What a VapC-family toxin asks of a small binder: a self-test

The target is a bacterial type II toxin-antitoxin system toxin of the VapC family.

Target sequence: MNRFVLDCSLTMSWCFEDEKSPEGDSVLDGLIQEEREGIVPSLWRLEVVNVLNVAERRGRISTARSLLFLDFLVELPIIVDETPQDFKDILLLSKTYNLSAYDAAYLDLAARSQIPLATLDKKLKVAANDASVPLVNF

Starting binder sequence: RWWLVYAARTGLSEKEARRAWFRERLPAIGAVIKAELASLTTPEARKRYRRQVRSELRGYDPDDDDDEDDEEWFERLLRR

Co-folded model of the target and the binder:
């Protein structure tokens, strides 16, 4: 089974019609067919919830829709890596590649696990290339 | 789309999977909808809320009928 690190930006592209992308759809299709397995750091759950919370406060989405989206995510082969990340490593990655700590955590996980990273965030794509972490191709 | 994951795991047809997946989740989302409607103070806010939620859930409910108005749709939805 092909494993890859899945970030929040790509995950949330499945929730909002105006964020739909061919890259996001291709990743989703691979997960639905169980041809791929997504690996996420523990913070991913909090990021997803936070994006939904912000969207709800702005009237972009109802709580009912948010709950259905979360139930949908639970159906997918997404595995949370519970291994604690070394926060000194996160700091150094964030400084080296000019990333937020959250983005650095995804880059760190992909690098340590030696698996590709799937993201829609342009800065994280550049950082992955600079760090020789493969990006998922579609 | 999301019912396709359920269909693949259960062997149901796409339509049966869509209906089953949605029905299983109705009690939880119905409780949230009722609570949110109760918290809205004006008929206009409740009307906007119903329209928004129906639009969001349209792809989930295989029995959504354009001939139903929003209030009828919600009455049917929340009785389940």
């Amino acid at each position: 089974m092909n494993r890859f690190v899945l970030d929040c930006s790509l995950t949330m592209s499945w929730c909002f019609e105006d964020e739909k992308s061919p890259e996001g759809d291709s990743v989703l299709d691979g997960l639905i067919q169980e041809e791929r397995e997504g690996i996420v750091p523990s913070l991913w759950r909090l990021e997803v919830v936070n994006v939904l919370n912000v969207a709800e406060r702005r009237g972009r989405i109802s709580t009912a829709r948010s709950l259905l989206f979360l139930d949908f995510l639970v159906e997918l082969p997404i595995i949370v890596d519970e291994t604690p990340q070394d926060f000194k490593d996160i700091l150094l990655l964030s400084k080296t590649y000019n990333l937020s700590a959250y983005d650095a955590a995804y880059l760190d996980l992909a690098a340590r696990s030696q698996i590709p990273l799937a993201t829609l965030d342009k800065k994280l794509k550049v950082a992955a290339n600079d760090a020789s972490v493969p990006l998922v191709n579609f | 789309r999301w019912w396709l994951v359920y269909a693949a795991r259960t062997g149901l047809s796409e339509k049966e999977a869509r209906r089953a997946w949605f029905r299983e989740r109705l009690p939880a989302i119905g409780a949230v909808i009722k609570a949110e409607l109760a918290s809205l103070t004006t008929p206009e806010a409740r009307k906007r809320y119903r329209r928004q939620v129906r639009s969001e859930l349209r792809g989930y409910d295989p029995d959504d009928d354009d001939d139903e108005d929003d209030e009828e749709w919600f009455e049917r939805l929340l009785r389940r």

Both the structures and the verdicts on binding below are computed from predicted complexes; none of it has been measured.

Problem: The first candidate makes two edits to the starting binder, A8H and E56D. A8, on helix 1, has no steady contact with the target. E56, on helix 3, lies against the target's I61, S62 and R65, and its side chain hydrogen-bonds to S62, both side chain and backbone. Does the pair help?

Solution: The candidate is more likely to bind, by the model, and both edits are carried forward. H8 now reaches the target's I32, Q33 and E34. D56 keeps its hydrogen bonds to S62 and stays against S62 and R65, while its own backbone hydrogen-bonds to R65. A likely reason is that histidine adds contact where alanine was too small to make any, but the two edits aren't separated.

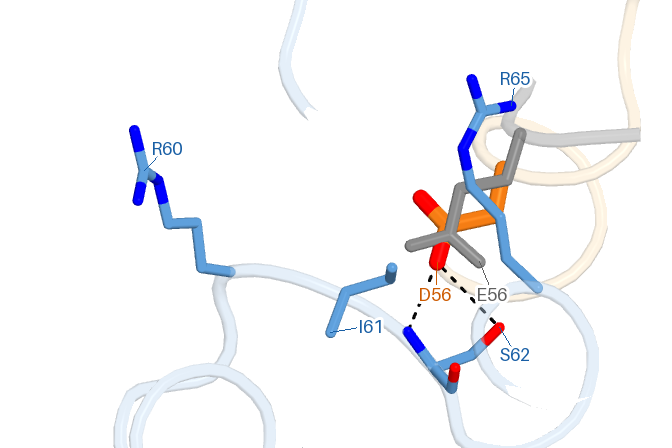
Close-up of E56D near the target's R60, I61, S62 and R65, with the old side chain gray, the new one orange and the target blue. Here and below, any dashes link polar atoms that lie close in one sampled model; the text counts only contacts that most of the models share.

Problem: Next comes a single edit, Y60M, in a loop near the binder's C-terminus. Y60 only grazes the target's R65 and L68. Is methionine a better neighbor for them?

Solution: This candidate comes out ahead in the prediction, so M60 joins the running best. M60 settles against L68, even though V5 loses its touch on F72 and D56 some of its contact with S62. Probably an oily, unbranched side chain suits a leucine better than tyrosine with its polar hydroxyl.

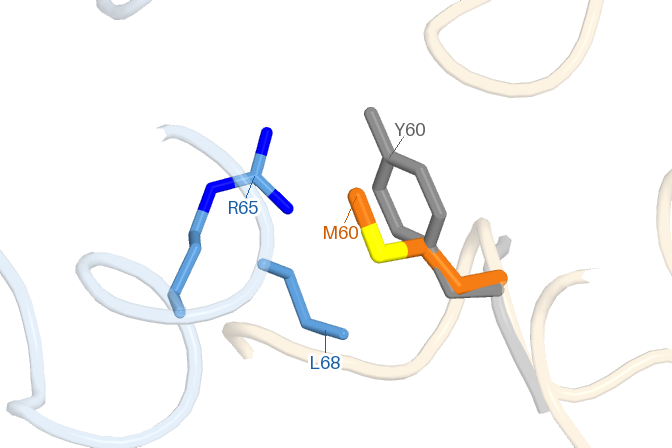
Close-up of Y60M beside the target's R65 and L68.

Problem: Two edits arrive together, L4F and I33S. L4, on helix 1, touches the target's I32; I33, on helix 2, touches A64. What happens when one side chain grows and the other becomes small and polar?

Solution: The candidate is far less likely to bind, by the model, and the running best stands. The prediction offers no trustworthy placement for either new residue, so there are no new contacts to read. Serine gives up oily surface that could face A64, which may contribute, but the blame can't be divided between the edits.

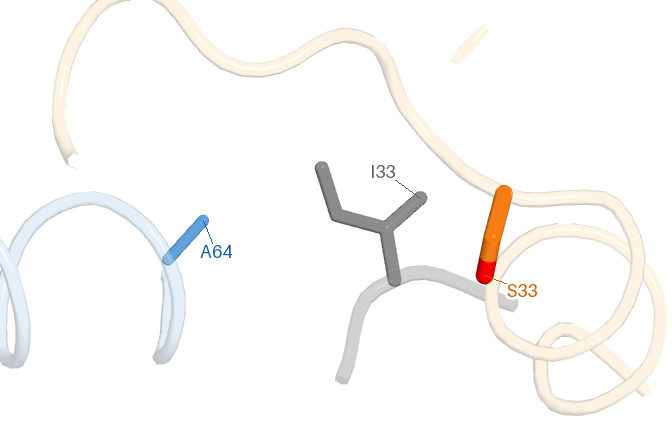
Close-up of I33S near the target's A64, with the variant laid onto the earlier design's pose.

Problem: This candidate carries W2Q and L4M. W2, in the N-terminal loop, lies against the target's C15, R65, L68, F69 and F72 and hydrogen-bonds to the backbone of W14. L4 touches I32. Can glutamine and methionine take over?

Solution: The pair is predicted to be very harmful, and neither edit is kept. Q2 holds on only to F72, whereas M4 still meets I32. The likely reason is the loss of a large aromatic side chain from a largely oily patch, though L4M changed at the same time.

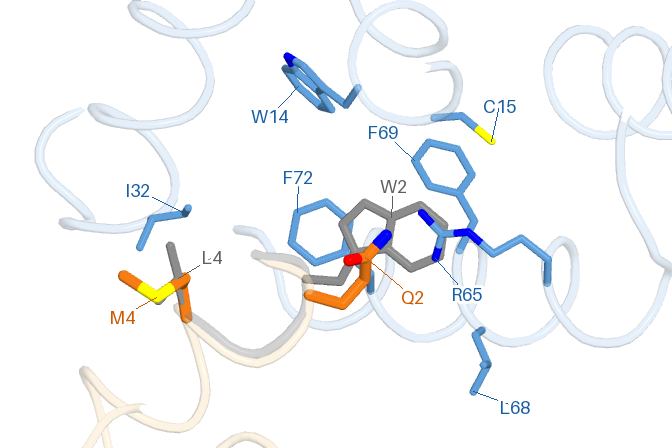
Close-up of W2Q and L4M near the target's W14, C15, I32, R65, L68, F69 and F72.

Problem: R9E reverses a charge on helix 1. R9 forms a salt bridge with the target's E34 and hydrogen-bonds to the backbone of E75. What does a negative side chain do here?

Solution: It comes out behind in the prediction, and R9 stays. E9 makes neither of the old contacts and sits close to E34, a residue of the same charge. Repulsion in place of attraction is the probable cause, and as this is the only edit, the result belongs to it.

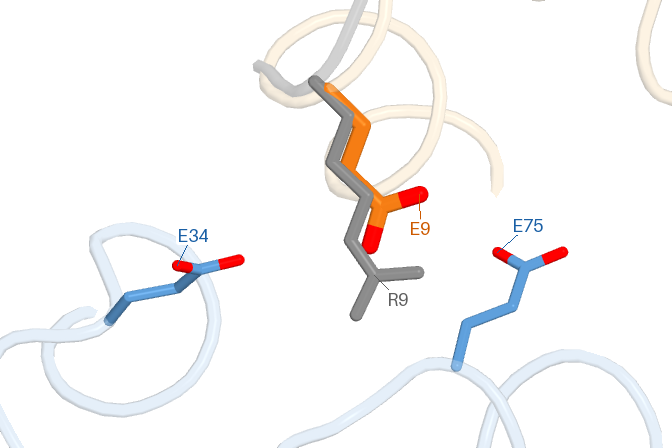
Close-up of R9E near the target's E34 and E75.

Problem: R1K swaps one positive residue for another at the very start of the chain. R1 forms a salt bridge with the target's D25 but also lies near K20, which has the same charge. Does the swap matter?

Solution: It is predicted to be harmless, about level with the running best, which is left unchanged. K1 has no steady contact with the target, and R9's contacts with E34 and E75 fade as well. The contacts alone would suggest a loss, so they don't explain the even result.

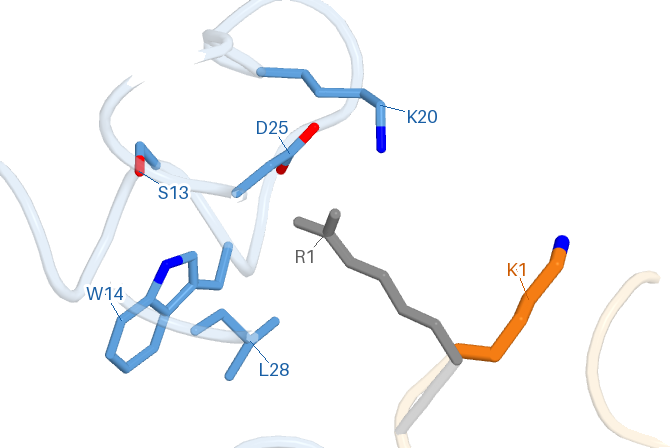
Close-up of R1K near the target's S13, W14, K20, D25 and L28.

Problem: The next candidate pairs E36K with D56E. E36, on helix 2, hydrogen-bonds to the target's T63. D56 hydrogen-bonds to S62 and lies against R65, and its backbone hydrogen-bonds to R65. Is either acid needed exactly as it is?

Solution: The model sees little difference, and E36 and D56 both stay. K36 has no steady contact, while E56 keeps the hydrogen bonds and also lies against I61 and S62. Perhaps either acid can serve at position 56, but a gain there could also be masking a loss at 36.

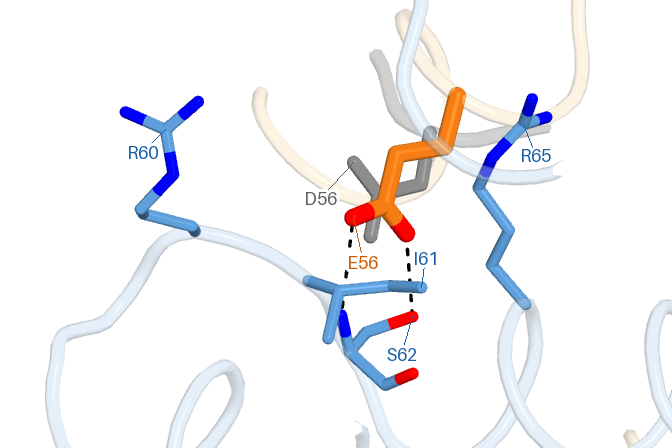
Close-up of D56E near the target's R60, I61, S62 and R65.

Problem: Two tyrosines come in on helix 2, F22Y and R25Y. F22 just brushes the target's L68. R25 lies against L68 and D71 and forms salt bridges with D71 and E75. Can tyrosine replace both?

Solution: The candidate falls far behind in the prediction and is dropped. Y22 has no steady contact. Y25 still lies against L68 and D71 and hydrogen-bonds to E75, but it carries no positive charge to pair with the two acids. That loss is a plausible cause, with F22Y's share unknown.

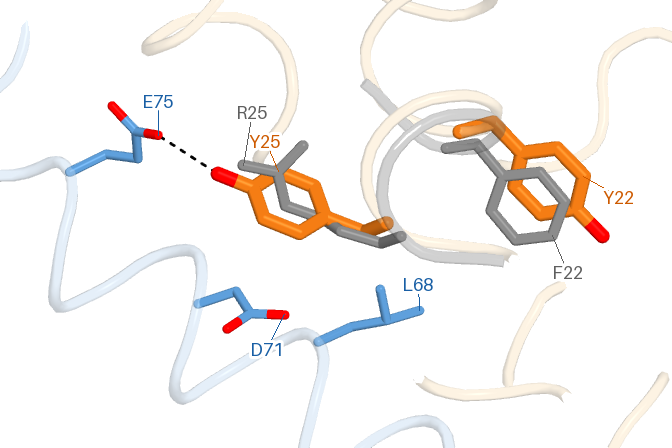
Close-up of R25Y and F22Y near the target's L68, D71 and E75.

Problem: V5L and F22I exchange oily residues for oily residues. V5, on helix 1, lies against the target's I32, E75 and L76; F22 again only brushes L68. Should such mild edits pass unnoticed?

Solution: Far from it: the candidate is much less likely to bind, by the model, and V5 and F22 remain. L5 keeps all of V5's contacts and adds E34, and I22 brushes L68 as before. R9 loses its hydrogen bond to the backbone of E75, but that hardly accounts for so large a drop. The contacts leave it unexplained.

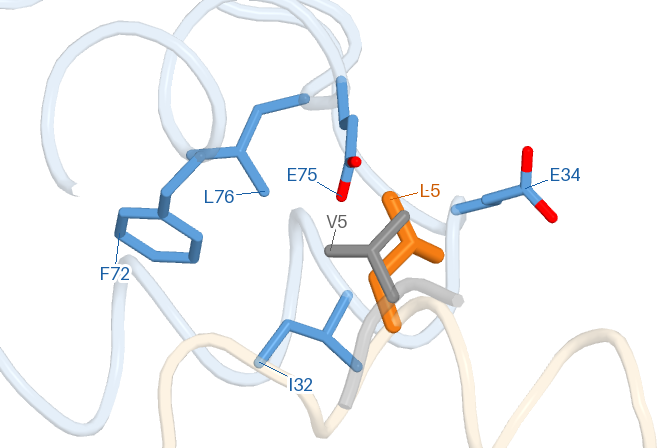
Close-up of V5L near the target's I32, E34, F72, E75 and L76.

Problem: R1N is combined with I29R. R1 has its salt bridge with the target's D25, and I29, on helix 2, lies against A64 and L68. What follows from putting a long, charged side chain at position 29?

Solution: The pair is predicted to be very harmful, and the running best is unchanged. N1 has no steady contact. R29 lies against L67 and L68, hydrogen-bonds to the backbone of L67 and forms a salt bridge with D71, while R25 loses its own salt bridge there. A charge set among oily residues probably costs more than it earns, although R1N came along too.

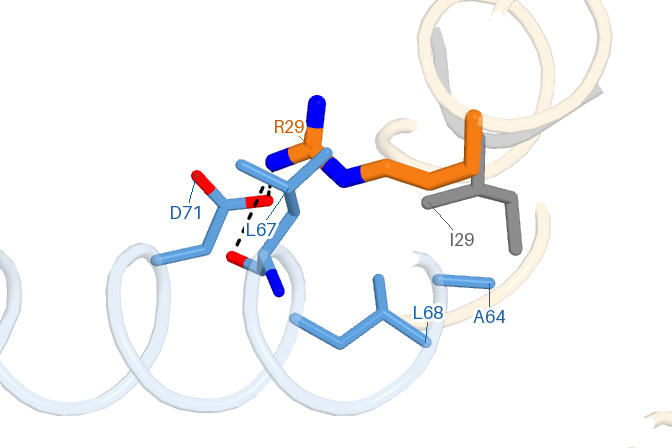
Close-up of I29R near the target's A64, L67, L68 and D71.

Problem: W2F and I33M keep both positions oily. W2 lies against the target's C15, R65, L68, F69 and F72 and hydrogen-bonds to the backbone of W14; I33 touches A64. Does a smaller aromatic ring lose too much?

Solution: The candidate comes out ahead in the prediction, and both F2 and M33 are carried forward. F2 gives up W14 and C15 but keeps R65, L68, F69 and F72, and M33 still meets A64. An aromatic ring that stays on the oily patch may be enough, but the credit can't be split between the edits.

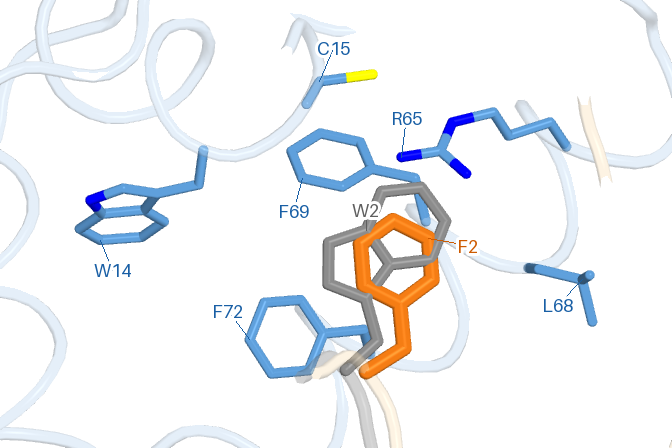
Close-up of W2F near the target's W14, C15, R65, L68, F69 and F72.

Problem: In the new running best, R1 merely grazes the target's W14 and F72, and I29 lies against A64 and L68. The next candidate trims both residues, with R1A and I29V. Is anything lost?

Solution: Next to nothing, by the model: the candidate is about as likely to bind, and the running best keeps R1 and I29. A1 grazes F72, and V29 still lies against A64 and L68. Valine is smaller than isoleucine but just as oily, which probably suffices.

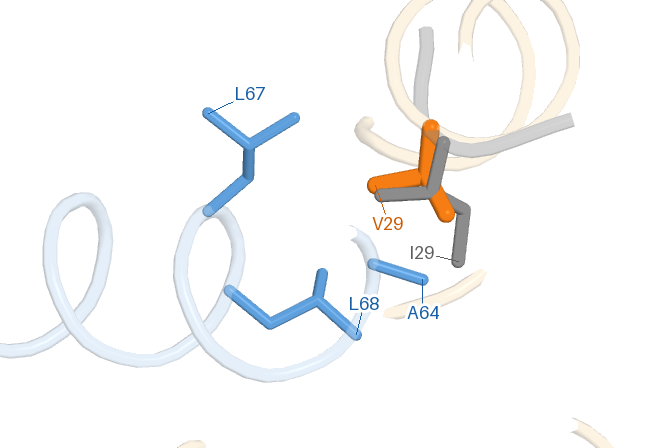
Close-up of I29V near the target's A64, L67 and L68.

Problem: I29V returns, this time with T42D. I29 has the contacts just described, and T42, in a loop, has no steady contact with the target. Does an added negative charge there register?

Solution: The pair is predicted to be harmless, and neither edit is adopted. V29 again meets A64 and L68, and D42 touches the target no more than T42 did. A residue away from the interface would be expected to have little direct effect.

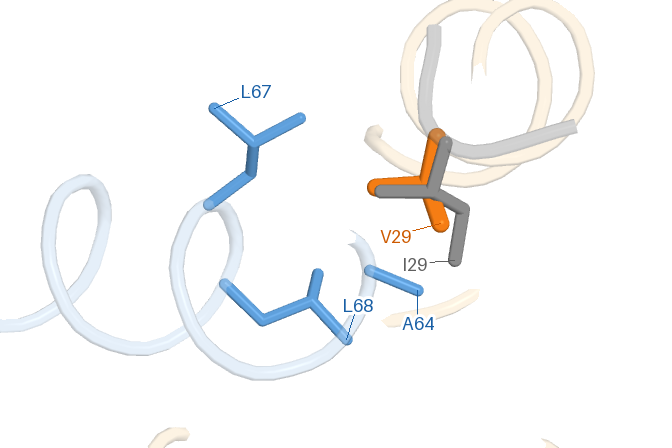
Close-up of I29V near the target's A64, L67 and L68.

Problem: I29V appears once more, now beside R1M. R1 grazes W14 and F72 on the target, and I29 lies against A64 and L68. Can an oily residue at position 1 improve matters?

Solution: It makes no clear difference in the prediction, so R1 and I29 stay. M1 does lie against W14, L28 and F72, and V29 keeps its usual contacts. The extra contact at the chain's end brings no visible gain, and the contacts don't show why.

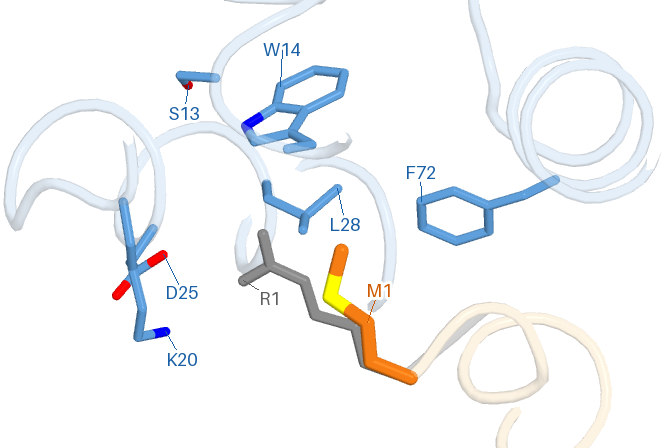
Close-up of R1M near the target's S13, W14, K20, D25, L28 and F72.

Problem: V5H and M33W are tried together. V5 lies against the target's I32, E75 and L76, and M33 against A64. Would a polar ring and a much larger one serve as well?

Solution: The candidate is less likely to bind, by the model, and is set aside. H5 still touches I32 and L76 and hydrogen-bonds to E34 and to the backbone of E75; W33 still touches A64. Nearby, V32 loses L67. Histidine's polarity or tryptophan's bulk may be at fault, but this candidate can't say which.

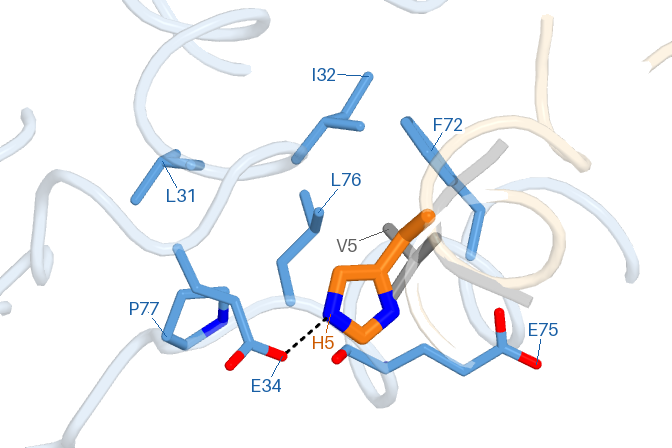
Close-up of V5H near the target's L31, I32, E34, F72, E75, L76 and P77.

Problem: D56L stands alone. D56 hydrogen-bonds to the side chain and backbone of the target's S62, lies against I61, S62 and R65, and has a backbone hydrogen bond to R65. Can an oily side chain hold this spot?

Solution: The edit is predicted to be very harmful, and D56 stays. L56 still lies against I61 and S62, and its backbone still bonds to R65, but the side chain's hydrogen bonds to S62 are gone. Leucine can't form them, which is the likely reason.

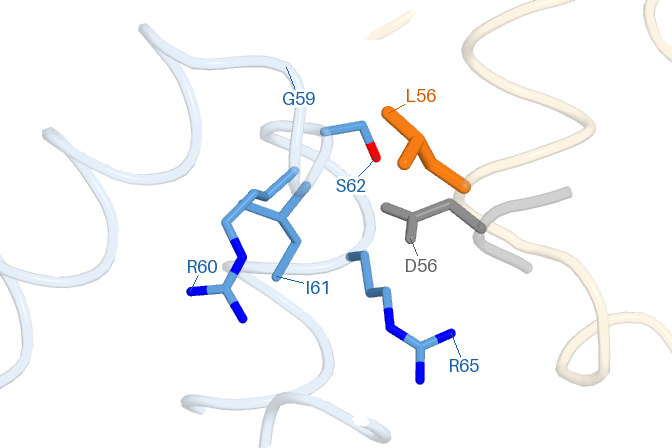
Close-up of D56L near the target's G59, R60, I61, S62 and R65.

The overall best is therefore the running best that took in W2F and I33M. It differs from the start by W2F, A8H, I33M, E56D and Y60M, and is predicted to be far more likely to bind.

Final binder sequence: RFWLVYAHRTGLSEKEARRAWFRERLPAIGAVMKAELASLTTPEARKRYRRQVRSDLRGMDPDDDDDEDDEEWFERLLRR

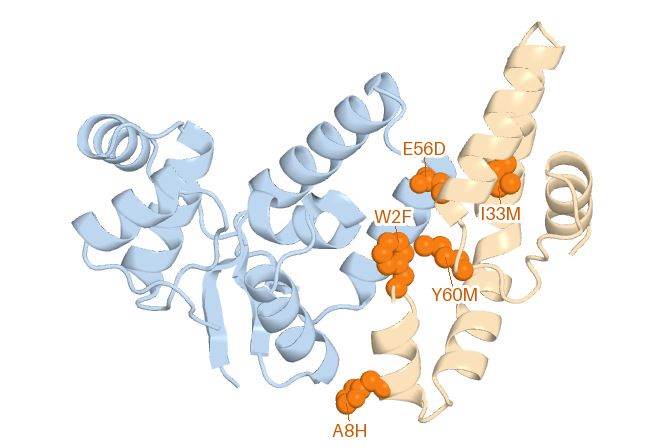
The whole final complex, target pale blue and binder pale orange, with the side chains that differ from the start as orange spheres.

What does this target want from a binder? The predictions favor an oily face bordered by well-placed charges. Position 2 should be aromatic, to lie against L68, F69 and F72; phenylalanine and tryptophan both appear in good designs, while glutamine came with a large loss. Position 29 should be oily, and isoleucine and valine do about equally well against A64 and L68; arginine is best avoided. Position 33 also looks oily, with methionine in the best design, and serine and tryptophan both in weaker candidates. Valine is the safest choice at position 5, and methionine at position 60 helps by itself.

Among the charged positions, 9 favors arginine, facing E34, and glutamate there is harmful by itself. Position 25 also seems to want arginine, near D71 and E75. Position 56 wants an acid to hydrogen-bond with S62; aspartate and glutamate both look workable, and leucine is clearly poor. Position 1 is forgiving, since lysine alone changed little, as did alanine and methionine beside I29V. The lessons for positions 2, 5, 25 and 33 rest on paired edits, so they're less certain than those for 9, 56 and 60.